Q: The target is a DUF3828 domain-containing protein from Brevundimonas: MRLVALLTTALVTTGCGPAAINTSGEAASDAGVTEQTTAQTGTQPQARAEVEIETFARELYTQMFEDGLAPLDEANRGLWTPEAWAAIEAAWARDPGAISADPLCFCQDPTGMEAGTITARFTGDDAAEAVVALSPAGEPVQVTLRLKRIDDVWRIEDVLDPDGGSFRQALADGRA

The starting nanobody, numbered sequentially along its chain, is: EVQLVESGGGLVQAGGSLRLSCVASGIISNLNYMAWYRQPPGNERDWVATIHKDELKYADSVKGRFTVSRDNAKNTLYLQMNSLEPEDTATYYCWDLSRFIWGQGTLVTVSS

The predicted pose of the binder on its target:
């Protein structure tokens, strides 16, 4: 089983802010116009992070559901932040049955599940969330991935269930 | 496709023994992270035993009576159950705790 290695190549999105498209100024070459003026630069960092996050989450769930990626196999510890992985190991050391459901879906059996809509947002320079709609036999269930970028690689810091319950907190409580 | 198949359940007298098998196939290519659970009638699933790499751990209620082993060449997990008691009556499941894949279960009934 290999680590999920998401490409950091994000689709370039044209999120130009401040330039206006309304041309007609006498200094038309760069009219700090509301439309085209600010289109001088490339992709905004936040827009690129959102595409990277959506790509990361899509690939993660595809590999899990289609390729049998084992999120808690030590070979895949790189999916997690070092702190999250350490929490998983500490929970197992205390109680071998501490993790009884798949933390990426909060489900007993991910067989037949698919990832639907993924909505991503940047929550800091190297922090993000991805809300993933999952379809276990028909009814959507949402989970939220809390992600950190470490050395230019996105990793899972925590997962929230549909009610906002934290996997990391459940590990600490001995009831994941 | 069914990935884990348990067998070896049945009716046994108290004090008797059974050996359960769990054959893994498909995407389950190693048995490094495996567990046995059981679900008594009308109750929640209870943890029985875990293999975590080379470490074996058992629930207190089965220590000394149950032994987990595996045969990696046959991709098969075993649960040897000795000195069975009526409270051991349950459907027994094997579980891949790294992929969260459950078997279909095998029923063990211990009569007095």
């Amino acid at each position: 089983m290999r680590l999920v290695a998401l490409l950091t190549t994000a689709l370039v999105t044209t999120g130009c802010g401040p330039a206006a498209i309304n041309t007609s100024g006498e200094a038309a070459s760069d009219a700090g116009v509301t439309e085209q003026t600010t289109a001088q630069t490339g992709t905004q960092p936040q827009a690129r992070a959102e595409v990277e996050i959506e790509t990361f989450a899509r690939e993660l769930y595809t590999q899990m559901f289609e390729d049998g990626l084992a999120p808690l196999d030590e070979a895949n510890r790189g999916l997690w932040t070092p702190e999250a992985w350490a929490a998983i190991e500490a929970a197992w050391a205390r109680d071998p049955g501490a993790i009884s459901a798949d933390p990426l879906c909060f489900c007993q059996d991910p067989t037949g599940m698919e990832a639907g809509t993924i909505t991503a947002r940047f929550t800091g320079d190297d922090a993000a969330e991805a809300v993933v709609a999952l379809s276990p036999a028909g009814e959507p269930v949402q989970v939220t991935l809390r992600l950190k970028r470490i050395d230019d690689v996105w990793r899972i810091e925590d997962v929230l269930d549909p009610d906002g319950g934290s996997f990391r907190q459940a590990l600490a409580d001995g009831r994941a | 496709e069914v990935q884990l198949v348990e067998s070896g359940g049945g009716l046994v007298q108290a004090g008797g023994s059974l050996r359960l098998s769990c054959v893994a196939s498909g995407i389950i290519s190693n048995l490094n992270y495996m567990a046995w659970y059981r679900q008594p009638p009308g109750n929640e699933r209870d943890w029985v035993a875990t293999i975590h790499k080379d470490e074996l751990k058992y629930a207190d209620s089965v220590k000394g009576r149950f032994t987990v082993s595996r045969d990696n060449a046959k991709n098969t997990l075993y649960l040897q159950m000795n000195s069975l008691e009526p409270e051991d009556t349950a459907t027994y499941y094997c579980w891949d705790l790294s992929r969260f894949i459950w078997g279909q279960g095998t029923l063990v009934t211990v009569s007095s």

A: All structures and binding effects here are computed, not measured in a laboratory.

Q: What do Trp95Met and Ser98Phe do together in the nanobody's CDR3?

A: Trp95 rests against the target's Ile99 and Ser100, and Ser98 against its Asp73. The pair ranks worse, and the starting design stays. No reliable pose emerges, so neither substitution can be singled out.

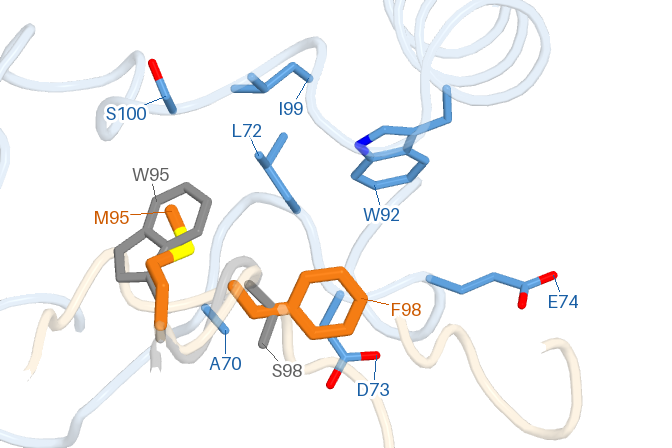
Trp95Met and Ser98Phe near target Asp73, Ile99 and Ser100, with old side chains gray, new ones orange and target residues blue. The close-ups each come from a single predicted structure, whose polar contacts are dashed; the text counts only contacts that most of the models share.

Q: What about Ser98Gln with Phe100Ile?

A: Ser98 touches target Asp73, while Phe100 lies against target Leu72, Ile99, Ala101, Asp102 and Pro103. Computed binding goes up sharply, making this the running best. Gln98 keeps the Asp73 contact, reaches target Trp92 and hydrogen-bonds to the backbone of target Glu74. Ile100 meets the target's Leu72, Ser100 and Ala101.

The pose shifts too: in CDR1, Ser29 and Asn32 gain hydrogen bonds to target Asp73 and Glu74 respectively, while Tyr33 loses its bond to the Glu74 backbone. Glutamine's reach and isoleucine's compactness may both help, but their effects cannot be separated.

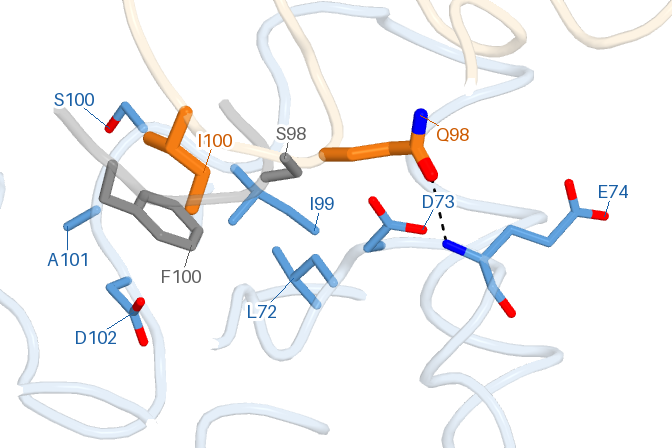
Ser98Gln and Phe100Ile beside target Leu72, Asp73, Glu74, Ser100 and Ala101.

Q: How does Ile100Leu fare?

A: Ile100 sits against the target's Leu72, Ser100 and Ala101. Predicted affinity is much lower with leucine, which keeps Leu72 and Ala101 but exchanges Ser100 for target Ile99 and Asp102. Both side chains are hydrophobic and equal in size, so shape probably matters: isoleucine branches closer to the backbone.

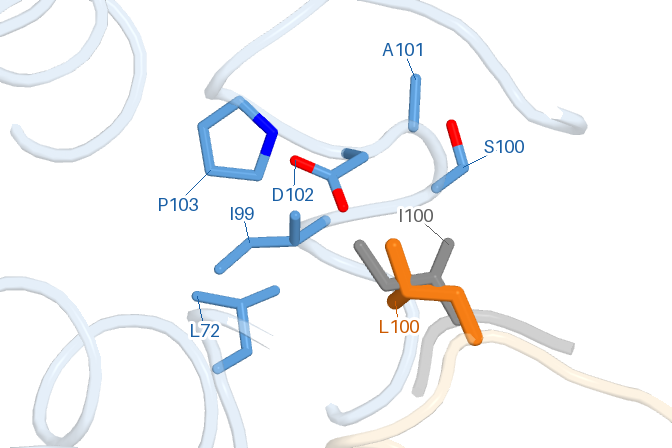
Ile100Leu among target Leu72, Ile99, Ser100, Ala101 and Asp102.

Q: And Tyr33Arg with Ala35Pro, in CDR1?

A: Tyr33 contacts target Glu74 and Trp92 and hydrogen-bonds to Glu89, while Ala35 touches target Pro96. The variant ranks far worse and has no dependable pose. Losing the aromatic ring could be responsible, as could proline distorting the nanobody's strand.

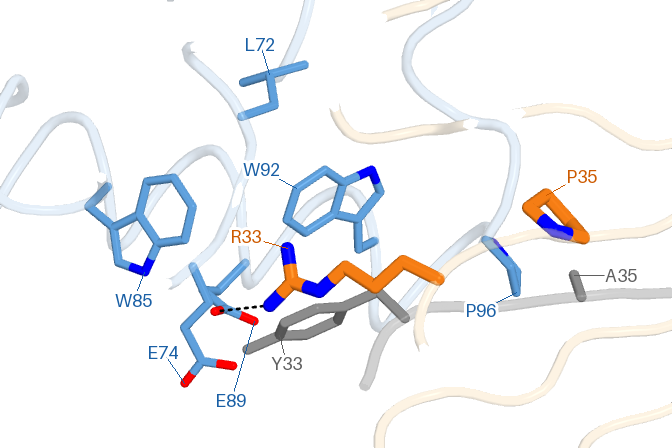
Tyr33Arg and Ala35Pro near target Glu74, Glu89, Trp92 and Pro96.

Q: What happens with Leu97Asp in CDR3?

A: Leu97 lies against the target's Trp92 and Pro96. By the model, the variant is much less likely to bind, and its placement is uncertain. Burying a carboxylate against these largely nonpolar rings would probably be costly.

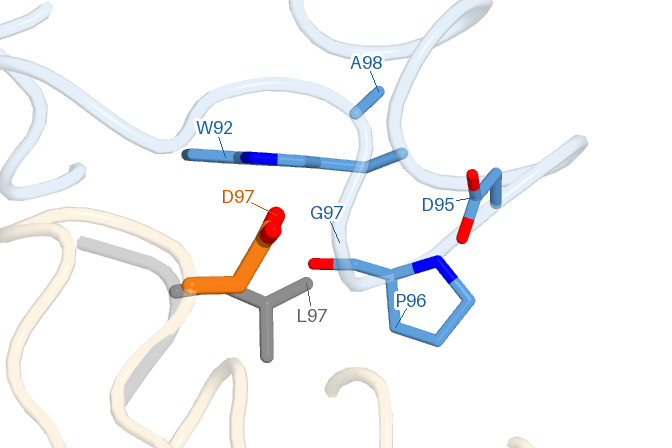
Leu97Asp, overlaid on the earlier pose, by target Trp92 and Pro96.

Q: What comes of Lys57Ile in CDR2?

A: Lys57 hydrogen-bonds to the backbone of target Ala93. The variant ranks better and becomes the running best. Ile57 makes no lasting contact with the target, so the contacts do not explain the gain, though the lysine's bond appears dispensable.

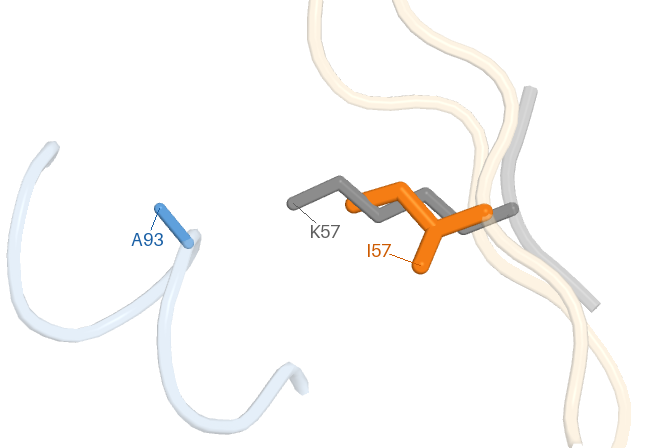
Lys57Ile near target Ala93.

Q: How about Ser29Asn in CDR1?

A: Ser29 hydrogen-bonds to target Asp73. Computed binding goes down steeply, and the model finds no convincing pose. Asparagine can also donate hydrogen bonds, but its larger amide may not fit where the short hydroxyl does.

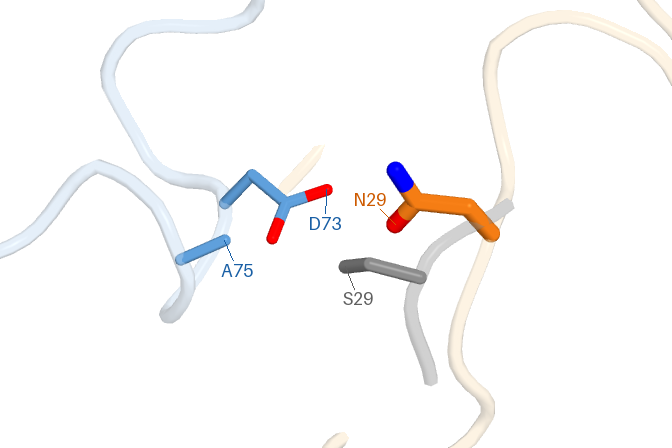
Ser29Asn, overlaid on the earlier pose, by target Asp73 and Ala75.

Q: And Arg99Asn in CDR3?

A: Arg99 forms a salt bridge with target Asp73. The modelled interface deteriorates badly, leaving no trustworthy pose. Asparagine is shorter and neutral, so losing that charge pairing is the likely cause.

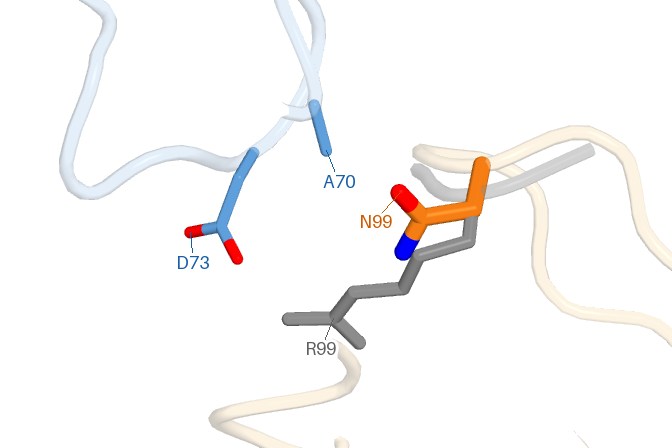
Arg99Asn, overlaid on the earlier pose, by target Ala70 and Asp73.

Q: What does Leu97Ala do?

A: Leu97 touches target Trp92 and Pro96. Predicted affinity is much higher, and Ala97 joins the running best. It touches only Trp92, but the nanobody's Asn30 and Tyr33 gain hydrogen bonds to target Glu74, and its Thr50 gains contact with Pro96. A smaller side chain may let the surfaces settle together while, unlike aspartate, keeping this spot nonpolar.

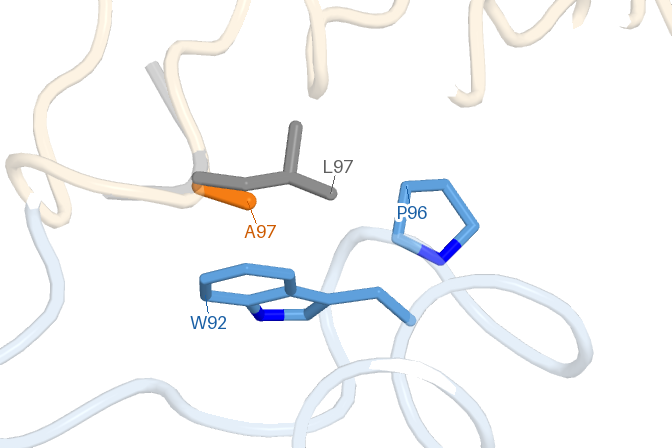
Leu97Ala beside target Trp92 and Pro96.

Q: What about Gln98Tyr with Ile100Trp?

A: Gln98 contacts target Leu72, Asp73 and Trp92 and bonds to the Glu74 backbone, while Ile100 meets target Leu72, Ser100 and Ala101. The pair ranks far worse, with no credible pose. The bulky rings may crowd the interface, and glutamine's amide is gone, but either substitution could be responsible.

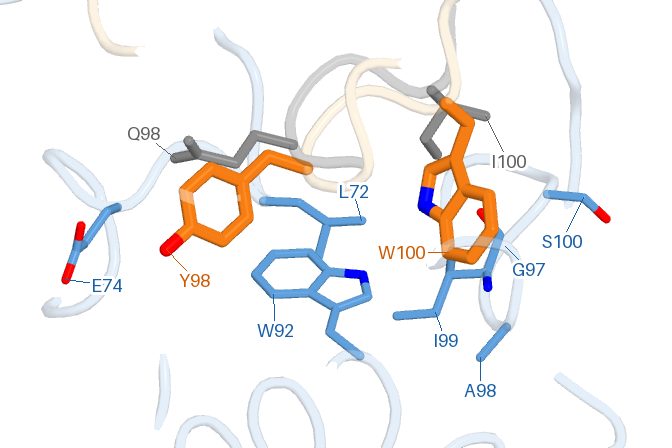
Gln98Tyr and Ile100Trp, overlaid on the earlier pose, near target Leu72, Glu74, Trp92 and Ser100.

Q: How does Tyr33Ile turn out?

A: Tyr33 now hydrogen-bonds to target Glu74 and Glu89 and lies against both, as well as Trp92. Computed binding goes down. Ile33 retains only Trp92. The nanobody's Asn30 also loses its bond to Glu74, and its Tyr37 and Trp47 no longer touch target Pro96. New links from its His52 to Glu89 and Lys53 to Glu74 apparently do not make up for the missing ring and hydroxyl.

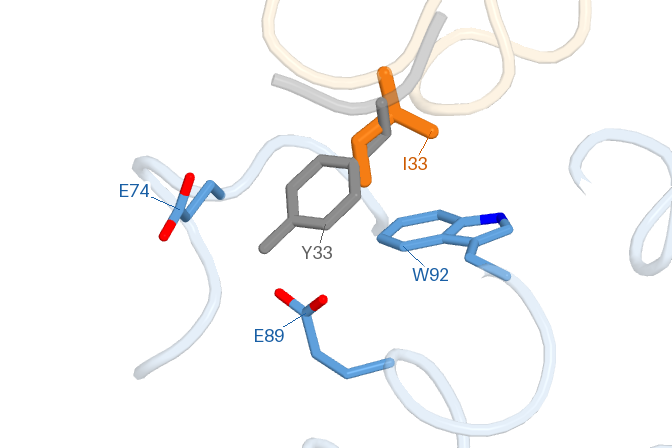
Tyr33Ile among target Glu74, Glu89 and Trp92.

Q: And Thr50Ser in CDR2?

A: Thr50 rests on target Pro96. Predicted affinity is about the same, and the running best keeps threonine. Serine only grazes Pro96, which suggests that the methyl group's contact contributes little.

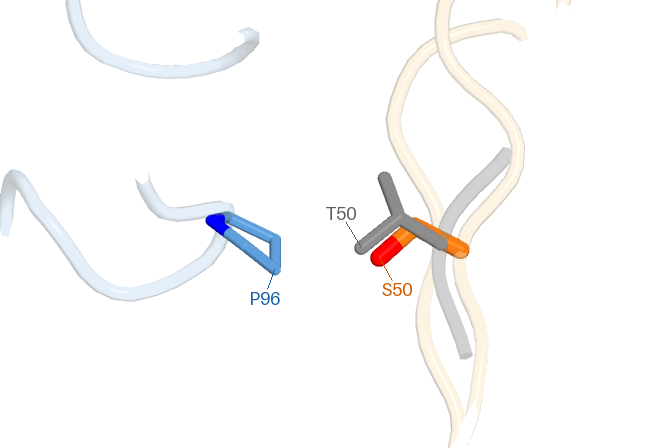
Thr50Ser beside target Pro96.

Q: What follows from Ala97Trp?

A: Ala97 touches target Trp92. The variant is far less likely to bind, by the model, and cannot be placed with confidence. Since alanine also outranks leucine here, there is probably too little room for an indole ring.

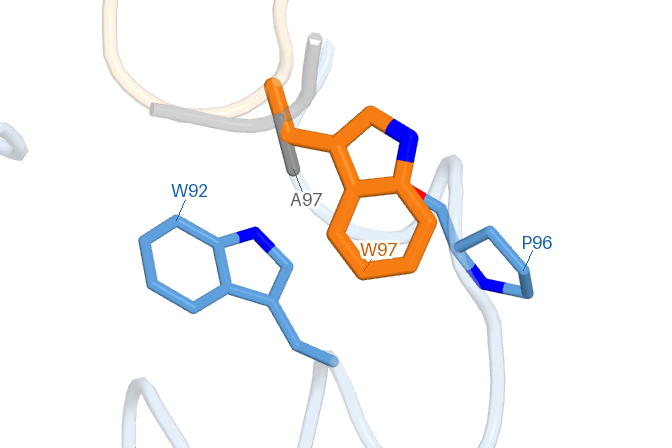
Ala97Trp, overlaid on the earlier pose, by target Trp92 and Pro96.

Q: What is the effect of His52Met in CDR2?

A: His52 hydrogen-bonds to the backbone of target Glu89 and contacts Trp92 and Ala93. The modelled interface deteriorates. Methionine touches all three but cannot donate that bond, and the nanobody's Asn30 and Tyr33 lose their bonds to target Glu74. Its Tyr37 gains a bond to target Asp95, and its Lys53 a salt bridge to Glu74, yet histidine's polar ring seems the better anchor.

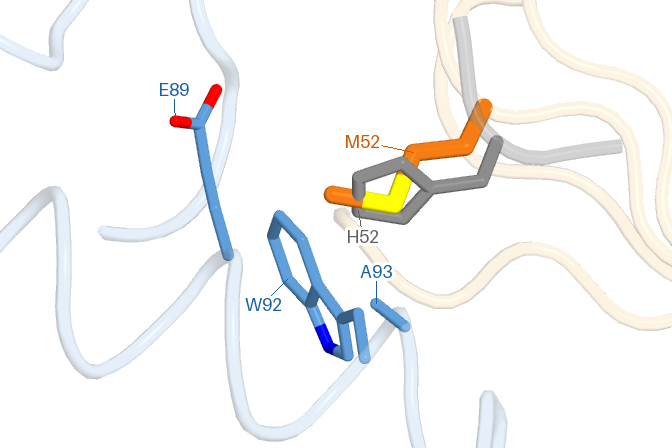
His52Met beside target Glu89, Trp92 and Ala93.

Q: How about Asn32Asp in CDR1?

A: Asn32 hydrogen-bonds to target Glu74. Predicted affinity is lower. Aspartate has nearly the same shape but puts a negative charge close to Glu74, probably replacing a hydrogen bond with repulsion.

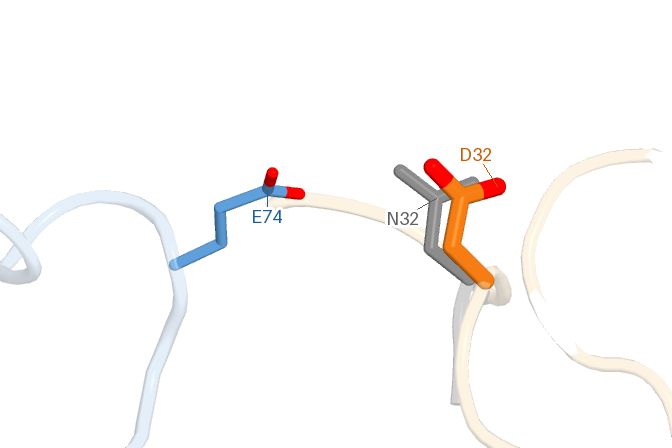
Asn32Asp beside target Glu74.

Q: And Ile27Leu with Tyr33Trp, both in CDR1?

A: Ile27 touches target Arg2, while Tyr33 bonds to target Glu74 and Glu89 and contacts Trp92. The pair ranks worse. Leu27 only brushes target Asp67 and Gly68, and Trp33 lies against Glu89 and Trp92 without either hydrogen bond.

Elsewhere in the nanobody, Asn30 switches from Glu74 to target Asp73, Trp47 and Thr50 leave target Pro96, and Lys53 pairs with Glu74 but nears the like-charged target Arg77. Losing the hydroxyl would fit the Tyr33Ile result, though Ile27Leu may contribute.

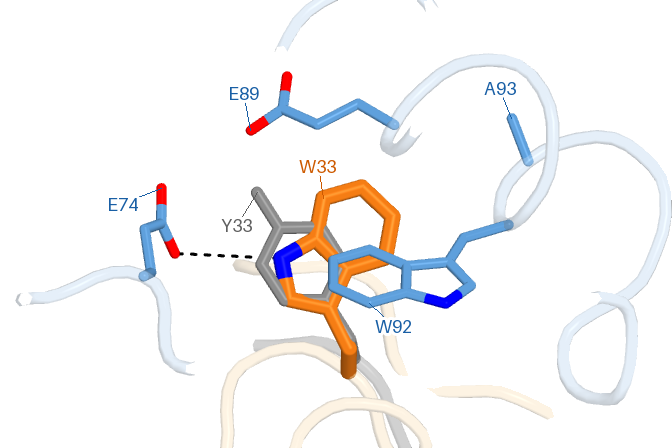
Tyr33Trp among target Glu74, Glu89, Trp92 and Ala93.

Q: Which design is best overall?

A: The one carrying Lys57Ile, Leu97Ala, Ser98Gln and Phe100Ile. It ranks far better than the start, and its interface is predicted with confidence. Its sequence is: EVQLVESGGGLVQAGGSLRLSCVASGIISNLNYMAWYRQPPGNERDWVATIHKDELIYADSVKGRFTVSRDNAKNTLYLQMNSLEPEDTATYYCWDAQRIIWGQGTLVTVSS

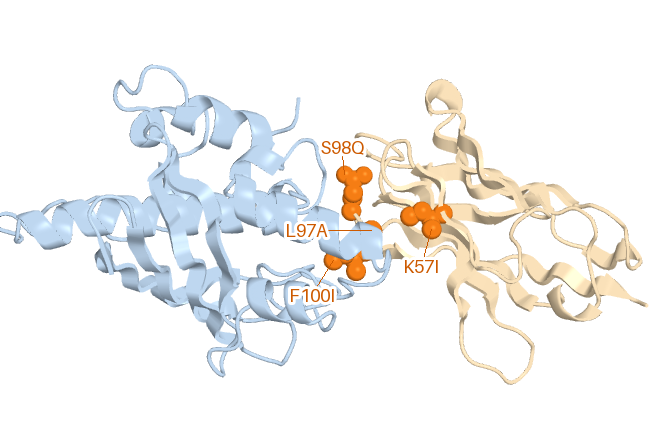
The final complex, with the target pale blue, the nanobody pale orange and side chains that differ from the start as orange spheres.

Q: What does this target want from a binder?

A: The predictions favor hydrogen-bond donors and positive charge facing the target's acidic Asp73, Glu74 and Glu89. On the nanobody, Ser29 and Arg99 engage Asp73, while Asn30, Asn32 and Gln98 engage Glu74. Tyr33 bridges both glutamates, His52 holds the Glu89 backbone, and Lys53 pairs with its side chain.

They also favor closely fitting side chains on the nonpolar surfaces: a small alanine at nanobody position 97 against target Trp92, and isoleucine rather than leucine at 100 against target Leu72 and Ala101. The nanobody's Ala35, Tyr37, Trp47, Thr50 and Trp95 surround target Pro96, with serine tolerated at 50. Position 57 needs no target contact.

By the model, a binder should avoid bulk or negative charge at 97, an acid at 32, paired large aromatics at 98 and 100, and replacements that disrupt the polar contacts of Ser29, Tyr33, His52 or Arg99.